Scientist: The residue that catches my eye at this site is a tryptophan, set in a strand of the target, a cupin 2 conserved barrel domain-containing protein from Aureobasidium. The binder is a nanobody.

The target reads: MAPKSRKEAEAEVRGWGFSHVFTWTDRPNAHYPPHTHAGVTTHLVLKGSLTLTYPDDPDPRKEQCHVGDRFDVDANKCHEVWIGPEGCTYVIGE

The starting nanobody reads: QVQLQESGGGLVQAGGSLRLSCAKSGRTDSNYIMGWFRQAPGKEREFVAAIMWLIDGPNYADSVKGRFTILRDKGMNTAYLQMNSLEPEDTAVYYCAAMRSMLEEDYEDAFWGQGTQVTVSS

This is the structural model for those sequences.
Amino acid sequence: MAPKSRKEAEAEVRGWGFSHVFTWTDRPNAHYPPHTHAGVTTHLVLKGSLTLTYPDDPDPRKEQCHVGDRFDVDANKCHEVWIGPEGCTYVIGE
Amino acid sequence: QVQLQESGGGLVQAGGSLRLSCAKSGRTDSNYIMGWFRQAPGKEREFVAAIMWLIDGPNYADSVKGRFTILRDKGMNTAYLQMNSLEPEDTAVYYCAAMRSMLEEDYEDAFWGQGTQVTVSS
Repeated sequence: MAPKSRKEAEAEVRGWGFSHVFTWTDRPNAHYPPHTHAGVTTHLVLKGSLTLTYPDDPDPRKEQCHVGDRFDVDANKCHEVWIGPEGCTYVIGE
Repeated sequence: QVQLQESGGGLVQAGGSLRLSCAKSGRTDSNYIMGWFRQAPGKEREFVAAIMWLIDGPNYADSVKGRFTILRDKGMNTAYLQMNSLEPEDTAVYYCAAMRSMLEEDYEDAFWGQGTQVTVSS
């Protein structure tokens, strides 16, 4: 699937109803230990990949996200992220 | 309109520490990323560190990881770069930036500080 431009992806995320929209890049293999955010956040992958899990779920599963994938994290939902070997660029909406 | 003012640069001996500050004023409408970059004479400007203003999640260049720490204080509208274990190769003008995107083609849309000189003597 051809990647969206930043402007196209940010417009899509704004169309989902998020007002604070920006584009973030993580370095290869970065690791975000289990953490929470006060508000709902959305993520739309533009480049690279990441793996997501919800460690407080009863049977936590790892979910891989690639270019074009969206994942949302509920307010105060504990989540953990591993950035893929090529890094990951994604639009964040909150 | 966002305005940025860096401070805290100076001369320090190798192995020493400095803390840079970047005070942000003005509207903060769409620039949710605060970044630090540096440029040595005759070299291209390079990324040092970035942090999202509202969400924790700092990112560092490999050359500074473990030595530098980016921090922000939302109540004071200030970002910091704590630089430890400084080496002569860290000598550069350090710039802070308020950014909407970490893609290089979007850097020209960011707001940039004037820069502060850091000189590390051997």

Colleague: That is the target's Trp24. Numbering runs sequentially along each chain, with no antibody scheme. Everything I say about structure and binding comes from computed predictions, not measurements. Each variant changes the nanobody and is compared with the running best, initially your starting sequence, for which no reliable binding pose emerges.

Scientist: So there are no contacts to go on. I'm worried that tyrosine 32 to lysine, in CDR1, might wreck binding. Should I be?

Colleague: Somewhat: binding is predicted to worsen. The pose stays uncertain, so I can't say why trading a ring for a positive charge hurts.

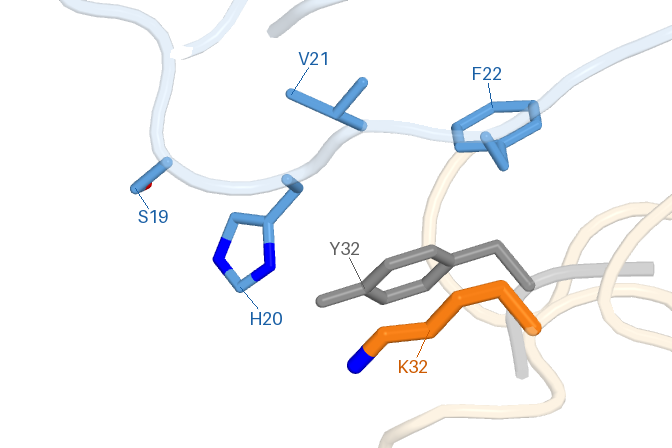
Tyrosine 32 to lysine near target His20, Val21 and Phe22, with the old side chain gray, the new one orange and target residues blue. Here and below, any dashes link polar atoms that lie close in one sampled model; the description keeps to bonds found in a majority of the models.

Scientist: Should aspartate 29 to serine, also in CDR1 and without known contacts, go into affinity maturation?

Colleague: No, it is expected to undermine binding. Removing the negative charge yields no dependable pose, and so no explanation.

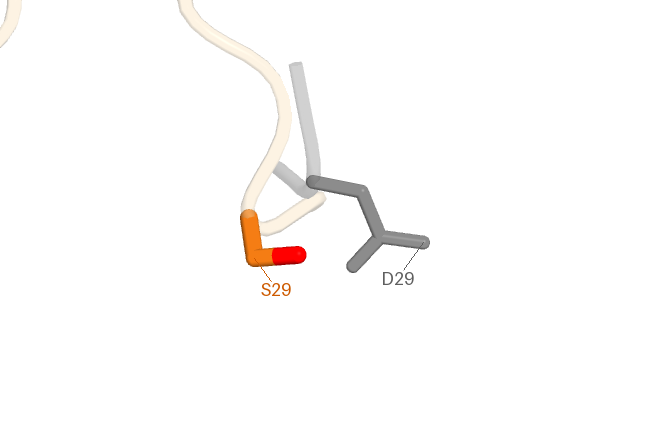
Aspartate 29 to serine, with no target residue close enough to draw.

Scientist: Methionine 52, in CDR2, has no assigned partner either. Is methionine 52 to phenylalanine a gain or a loss?

Colleague: A predicted loss. The ring is bulkier and stiffer, but with the binder still unplaced I can't tell whether that matters.

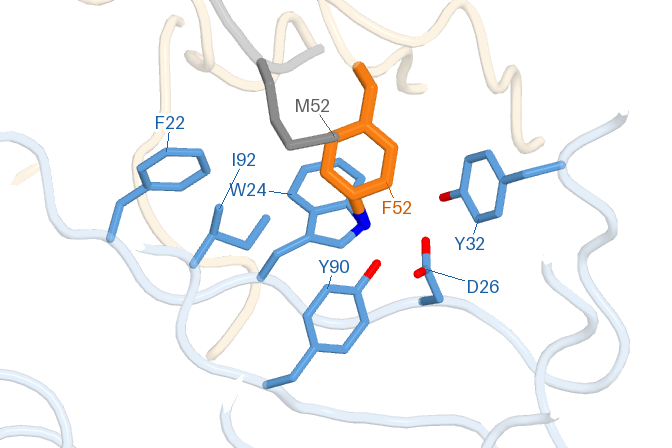
Methionine 52 to phenylalanine near target Phe22, Trp24 and Ile92.

Scientist: Does asparagine 59 to leucine, at another CDR2 position with unknown contacts, make a weaker binder?

Colleague: Yes, weaker in the prediction. Leucine gives up the amide's ability to hydrogen bond, and the pose remains unresolved.

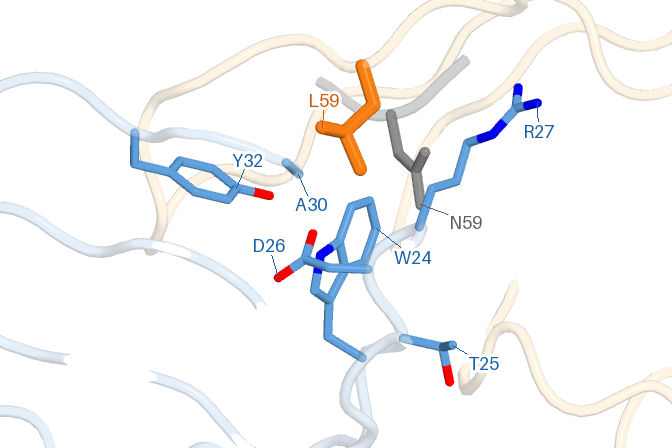
Asparagine 59 to leucine near target Trp24, Thr25 and Arg27.

Scientist: Should I worry about changing that same asparagine 59 to lysine?

Colleague: Yes, binding is again predicted to worsen, with no trustworthy pose. Neither a greasy nor a charged replacement helps, which hints that the small amide is useful. The starting sequence remains the running best.

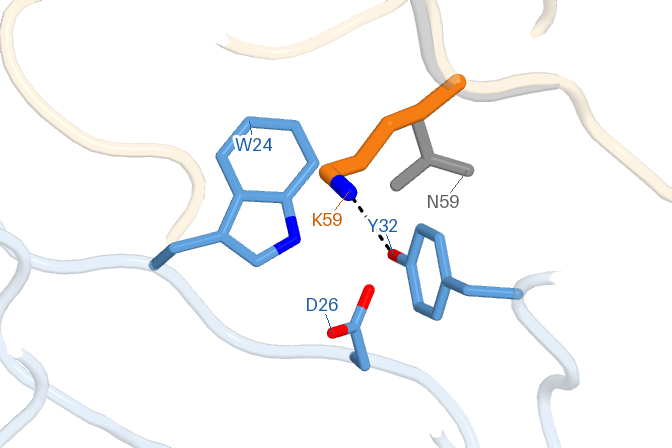
Asparagine 59 to lysine near target Trp24, Asp26 and Tyr32, with the old binder laid onto the new pose.

Scientist: Its CDR2 neighbor, Pro58, also lacks defined contacts. Does proline 58 to threonine belong in the maturation round?

Colleague: Yes, it brings a large predicted boost and becomes the running best. A credible pose appears, with Thr58 just brushing the target's Trp24 and Tyr32. Such light contact hardly explains the gain. Proline restricts the backbone and lacks an amide hydrogen, so replacing it may let CDR2 take a shape that fits.

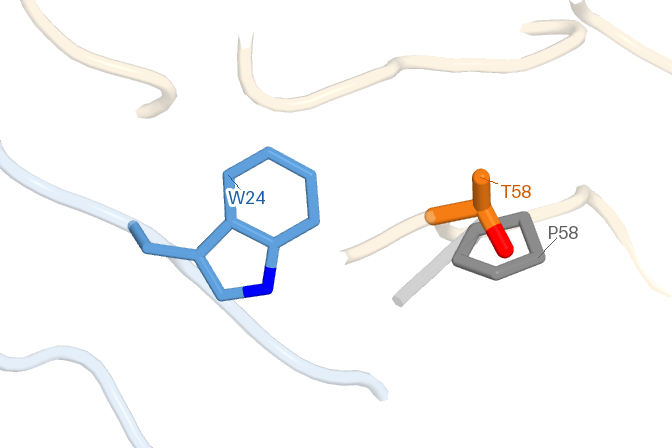
Proline 58 to threonine beside target Trp24.

Scientist: In that pose, CDR3's Arg100 rests against the target's Glu10, near the like charges of Arg6 and Arg14, and hydrogen bonds backbone to backbone with target Thr23. Is arginine 100 to isoleucine a gain or a loss?

Colleague: A large predicted loss, and the pose becomes unreliable. Any relief from repulsion is apparently outweighed. Arginine's long, positive side chain probably suits the acidic Glu10, while a branched one may disturb the backbone pairing.

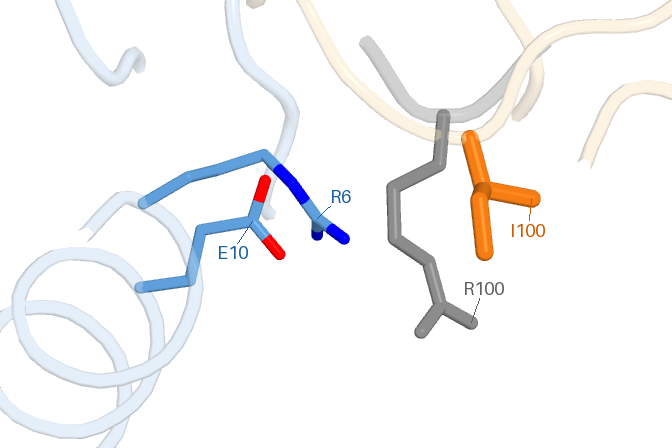
Arginine 100 to isoleucine near target Arg6 and Glu10, with the variant laid onto the earlier pose.

Scientist: Asp106, in CDR3, lies against the target's Arg6 and forms a salt bridge with it. Does aspartate 106 to threonine weaken binding?

Colleague: Yes, it is computed to be far weaker, with no settled pose. Neutral threonine can't make the salt bridge, which likely anchors CDR3 to the target's helix.

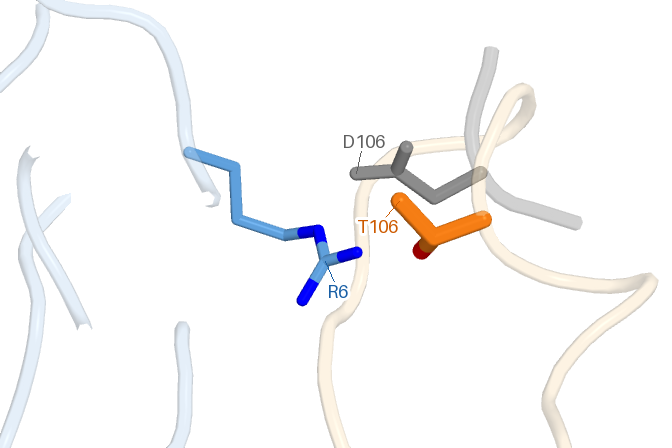
Aspartate 106 to threonine beside target Arg6.

Scientist: The binder's Tyr32 now leans on the target's His20 and Phe22. Might tyrosine 32 to glutamine wreck that?

Colleague: No, predicted binding is about the same, so tyrosine stays. Glutamine touches the same residues, suggesting the ring is dispensable. Lysine's earlier failure might reflect its charge, though that was in a design without a dependable pose.

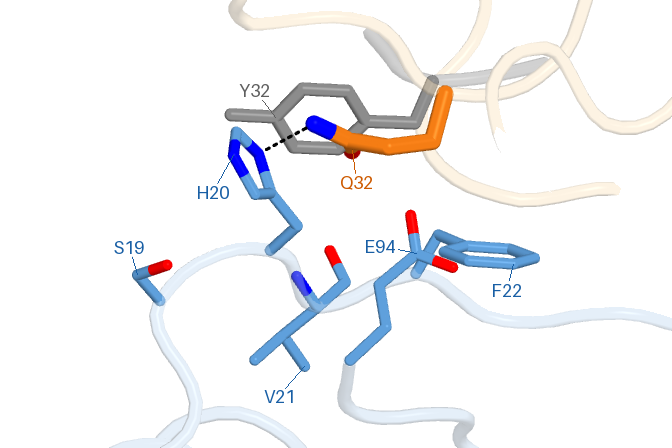
Tyrosine 32 to glutamine near target His20, Phe22 and Glu94.

Scientist: Ile51, in CDR2, only grazes the target's Trp24. Should isoleucine 51 to valine go into maturation?

Colleague: It's optional: modelled binding hardly moves, and the change isn't kept. Valine grazes Trp24 too, so the missing methyl group probably contributes little.

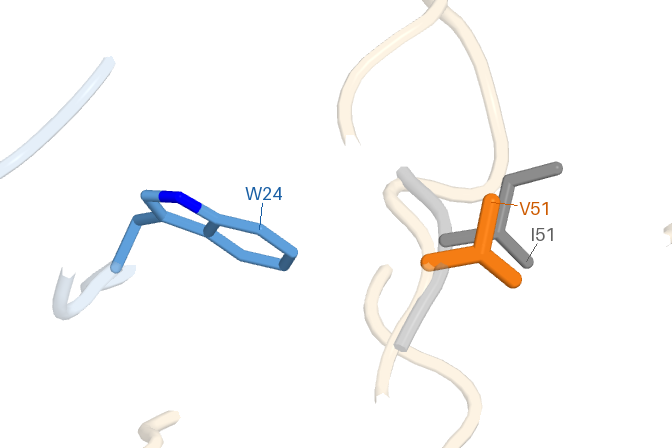
Isoleucine 51 to valine beside target Trp24.

Scientist: Back to the salt bridge with target Arg6. Is aspartate 106 to tyrosine a gain or a loss?

Colleague: A heavy predicted loss, leaving the binder without a clear placement. Aromatic rings can stack against arginine, but large and small neutral replacements both fail here, which points to the negative charge.

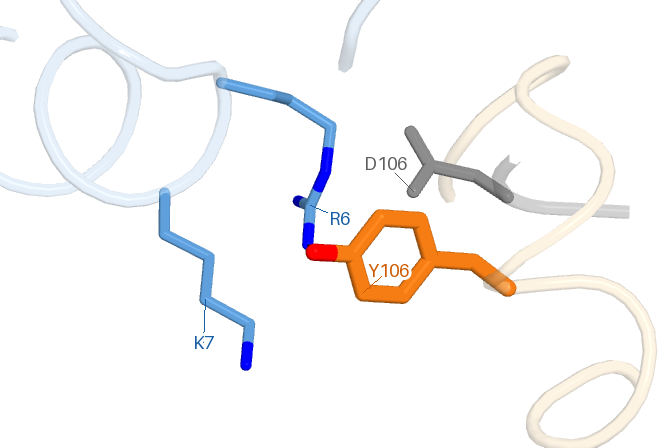
Aspartate 106 to tyrosine near target Arg6 and Lys7.

Scientist: Met102, in CDR3, pairs its backbone with the target's Thr23 and nestles against Trp24 and Thr25. Does methionine 102 to lysine give a weaker binder?

Colleague: Yes, far weaker by prediction, and the pose is lost. Lysine is similarly long and flexible, so its charge is the likely problem, costly to bury and unwelcome near the target's arginines.

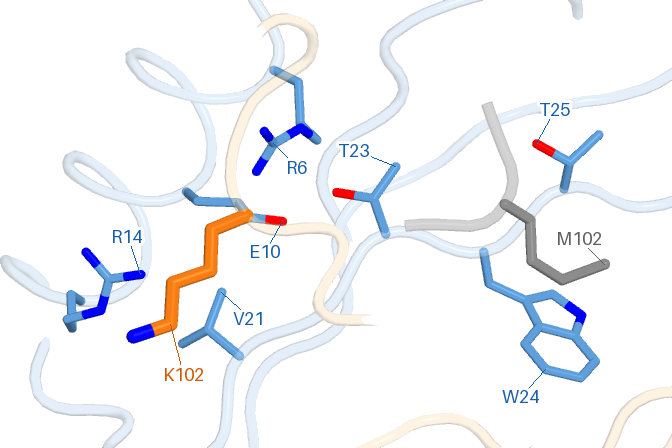
Methionine 102 to lysine near target Arg6, Thr23, Trp24 and Thr25, with the variant laid onto the earlier pose.

Scientist: CDR1's Ile33 presses against the target's Phe22 and Trp24. Should I be worried about isoleucine 33 to valine?

Colleague: Yes, binding is predicted to fall sharply, and no convincing pose survives. This is the same trim that position 51 tolerates, but here the methyl group probably fills space against the aromatic rings.

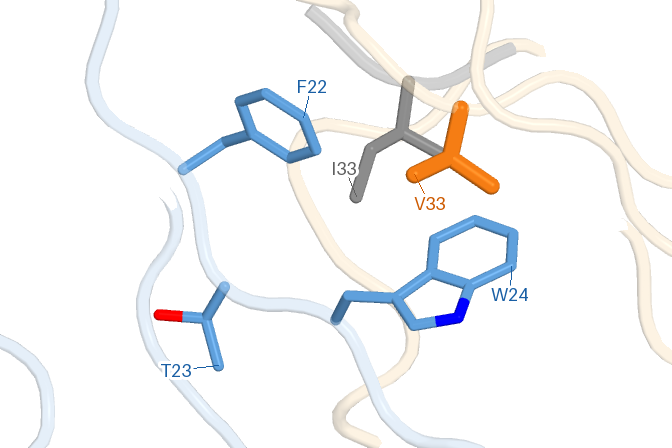
Isoleucine 33 to valine near target Phe22, Thr23 and Trp24.

Scientist: Gly57, in CDR2, makes glancing contact with target Trp24. Is glycine 57 to tryptophan one for maturation?

Colleague: No, it is expected to undermine binding badly, and the pose turns uncertain. There may be no room for the ring, or the loop may need backbone angles that only glycine adopts easily.

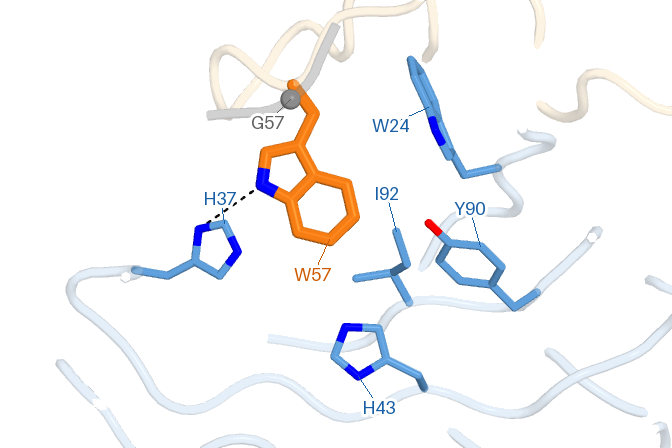
Glycine 57 to tryptophan near target Trp24, His37, Tyr90 and Ile92.

Scientist: The binder's Met52 sits against target Phe22, Trp24 and Ile92. Would you call methionine 52 to isoleucine a gain or a loss?

Colleague: A predicted loss, so methionine stays. Isoleucine keeps the aromatic contacts but no longer reaches Ile92. Its shorter, branched shape may fit less well in this particular version of the loop.

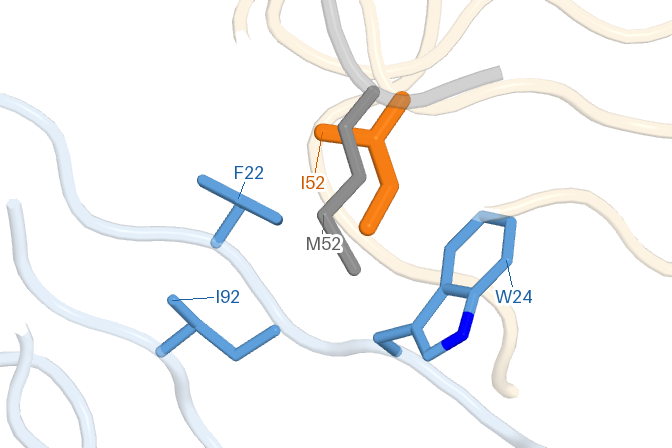
Methionine 52 to isoleucine near target Phe22, Trp24 and Ile92.

Scientist: Leu54, in CDR2, touches the target's His20 and Glu94. Does leucine 54 to serine weaken the binder?

Colleague: No, it is predicted to strengthen it, and joins Thr58 in the running best. Serine gives up the His20 contact and hydrogen bonds to Glu94. A hydroxyl is plausibly a better neighbor for a carboxylate than a greasy side chain is.

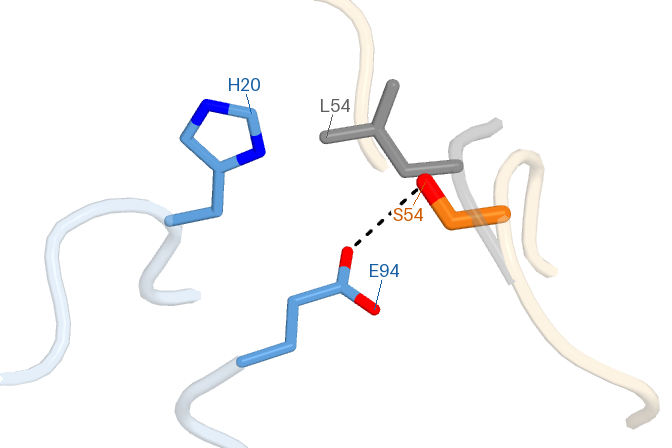
Leucine 54 to serine near target His20 and Glu94.

Scientist: With Ser54 in place, Met52 still contacts target Phe22, Trp24 and Ile92. Should I worry about methionine 52 to isoleucine in this setting?

Colleague: No, here it is predicted to enhance binding greatly, and it enters the running best. Isoleucine again touches Phe22 and Trp24 without Ile92, so its own contacts don't explain the reversal. Elsewhere, the binder's Asp56 gains contact with target His35 and its Asn59 hydrogen bonds to target Arg27, while its Leu103 leaves target Thr89. I infer that serine at 54 lets the loop settle differently around isoleucine.

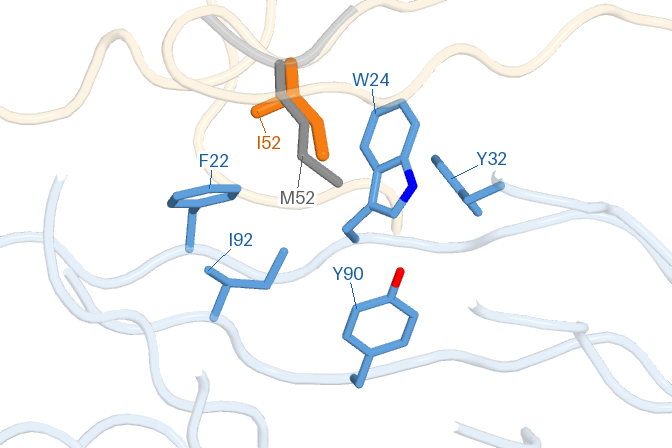
Methionine 52 to isoleucine near target Phe22, Trp24, Tyr90 and Ile92.

Scientist: Ser101, in CDR3, lightly touches target Arg6 and Thr23. Should serine 101 to asparagine go into maturation?

Colleague: No, the predicted damage is large. Asparagine makes fuller contact with Arg6 and Thr23, but the binder's Arg100 loses its backbone bond to Thr23, its Asp106 no longer lies snugly against Arg6, and its Asn59 loses the hydrogen bond to target Arg27. The larger side chain probably wedges the surfaces apart.

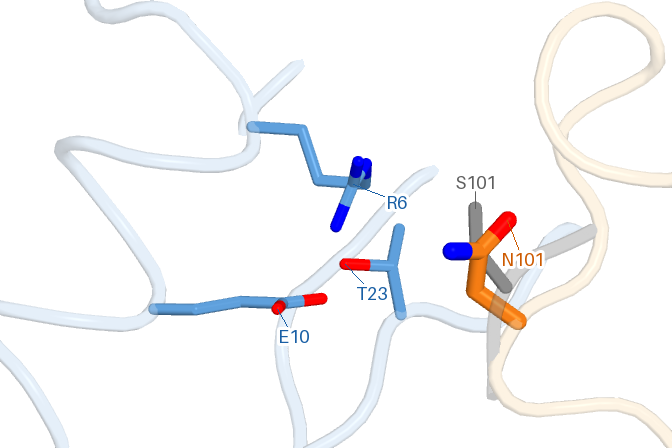
Serine 101 to asparagine near target Arg6, Glu10 and Thr23.

Scientist: Ile55, in CDR2, rests on the target's His37 and Ile92. Is isoleucine 55 to leucine a gain or a loss?

Colleague: A wash in the prediction, so isoleucine stays. Leucine keeps His37 and trades Ile92 for target Thr41, while the binder's Asp56 slips off target His35. This spot seems to accept either hydrophobic shape.

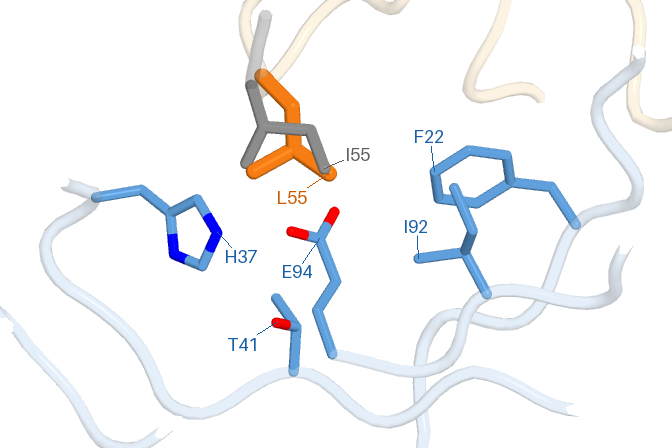
Isoleucine 55 to leucine near target His37, Thr41 and Ile92.

Scientist: Which design comes out best overall?

Colleague: The one combining proline 58 to threonine, leucine 54 to serine and methionine 52 to isoleucine, all in CDR2. It is predicted to bind far better than the start, with a confidently modelled interface.

Its sequence is: QVQLQESGGGLVQAGGSLRLSCAKSGRTDSNYIMGWFRQAPGKEREFVAAIIWSIDGTNYADSVKGRFTILRDKGMNTAYLQMNSLEPEDTAVYYCAAMRSMLEEDYEDAFWGQGTQVTVSS

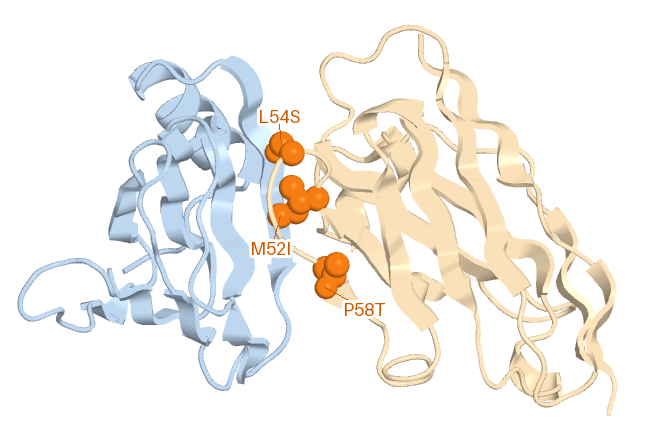
The final complex, with the target pale blue, the binder pale orange and side chains that differ from the start as orange spheres.

Scientist: So what does this target want from a binder?

Colleague: The predictions favor close hydrophobic cover for its Phe22 and Trp24, supplied by the binder's Ile33 and Ile52, with Ala50 and Met102 also against Trp24. Isoleucine at 52 is favored only once serine is at 54, bonding to target Glu94. CDR2 also does best with threonine at 58 and glycine at 57, while its Asn59 hydrogen bonds to target Arg27 and the backbone of Thr25.

In CDR3, they favor backbone pairing from positions 100 and 102 to target Thr23, with a small residue between them. Complementary charges meet the target's helical residues: in the final model, the binder's Arg100 forms a salt bridge with Glu10, and its Asp106 with Arg6.

Binder positions 32, 51 and 55 tolerate glutamine, valine and leucine respectively. The predictions argue against proline at 58, added bulk at 57 or 101, a shorter side chain at 33, lysine at 102, and removing the charge at 100 or 106.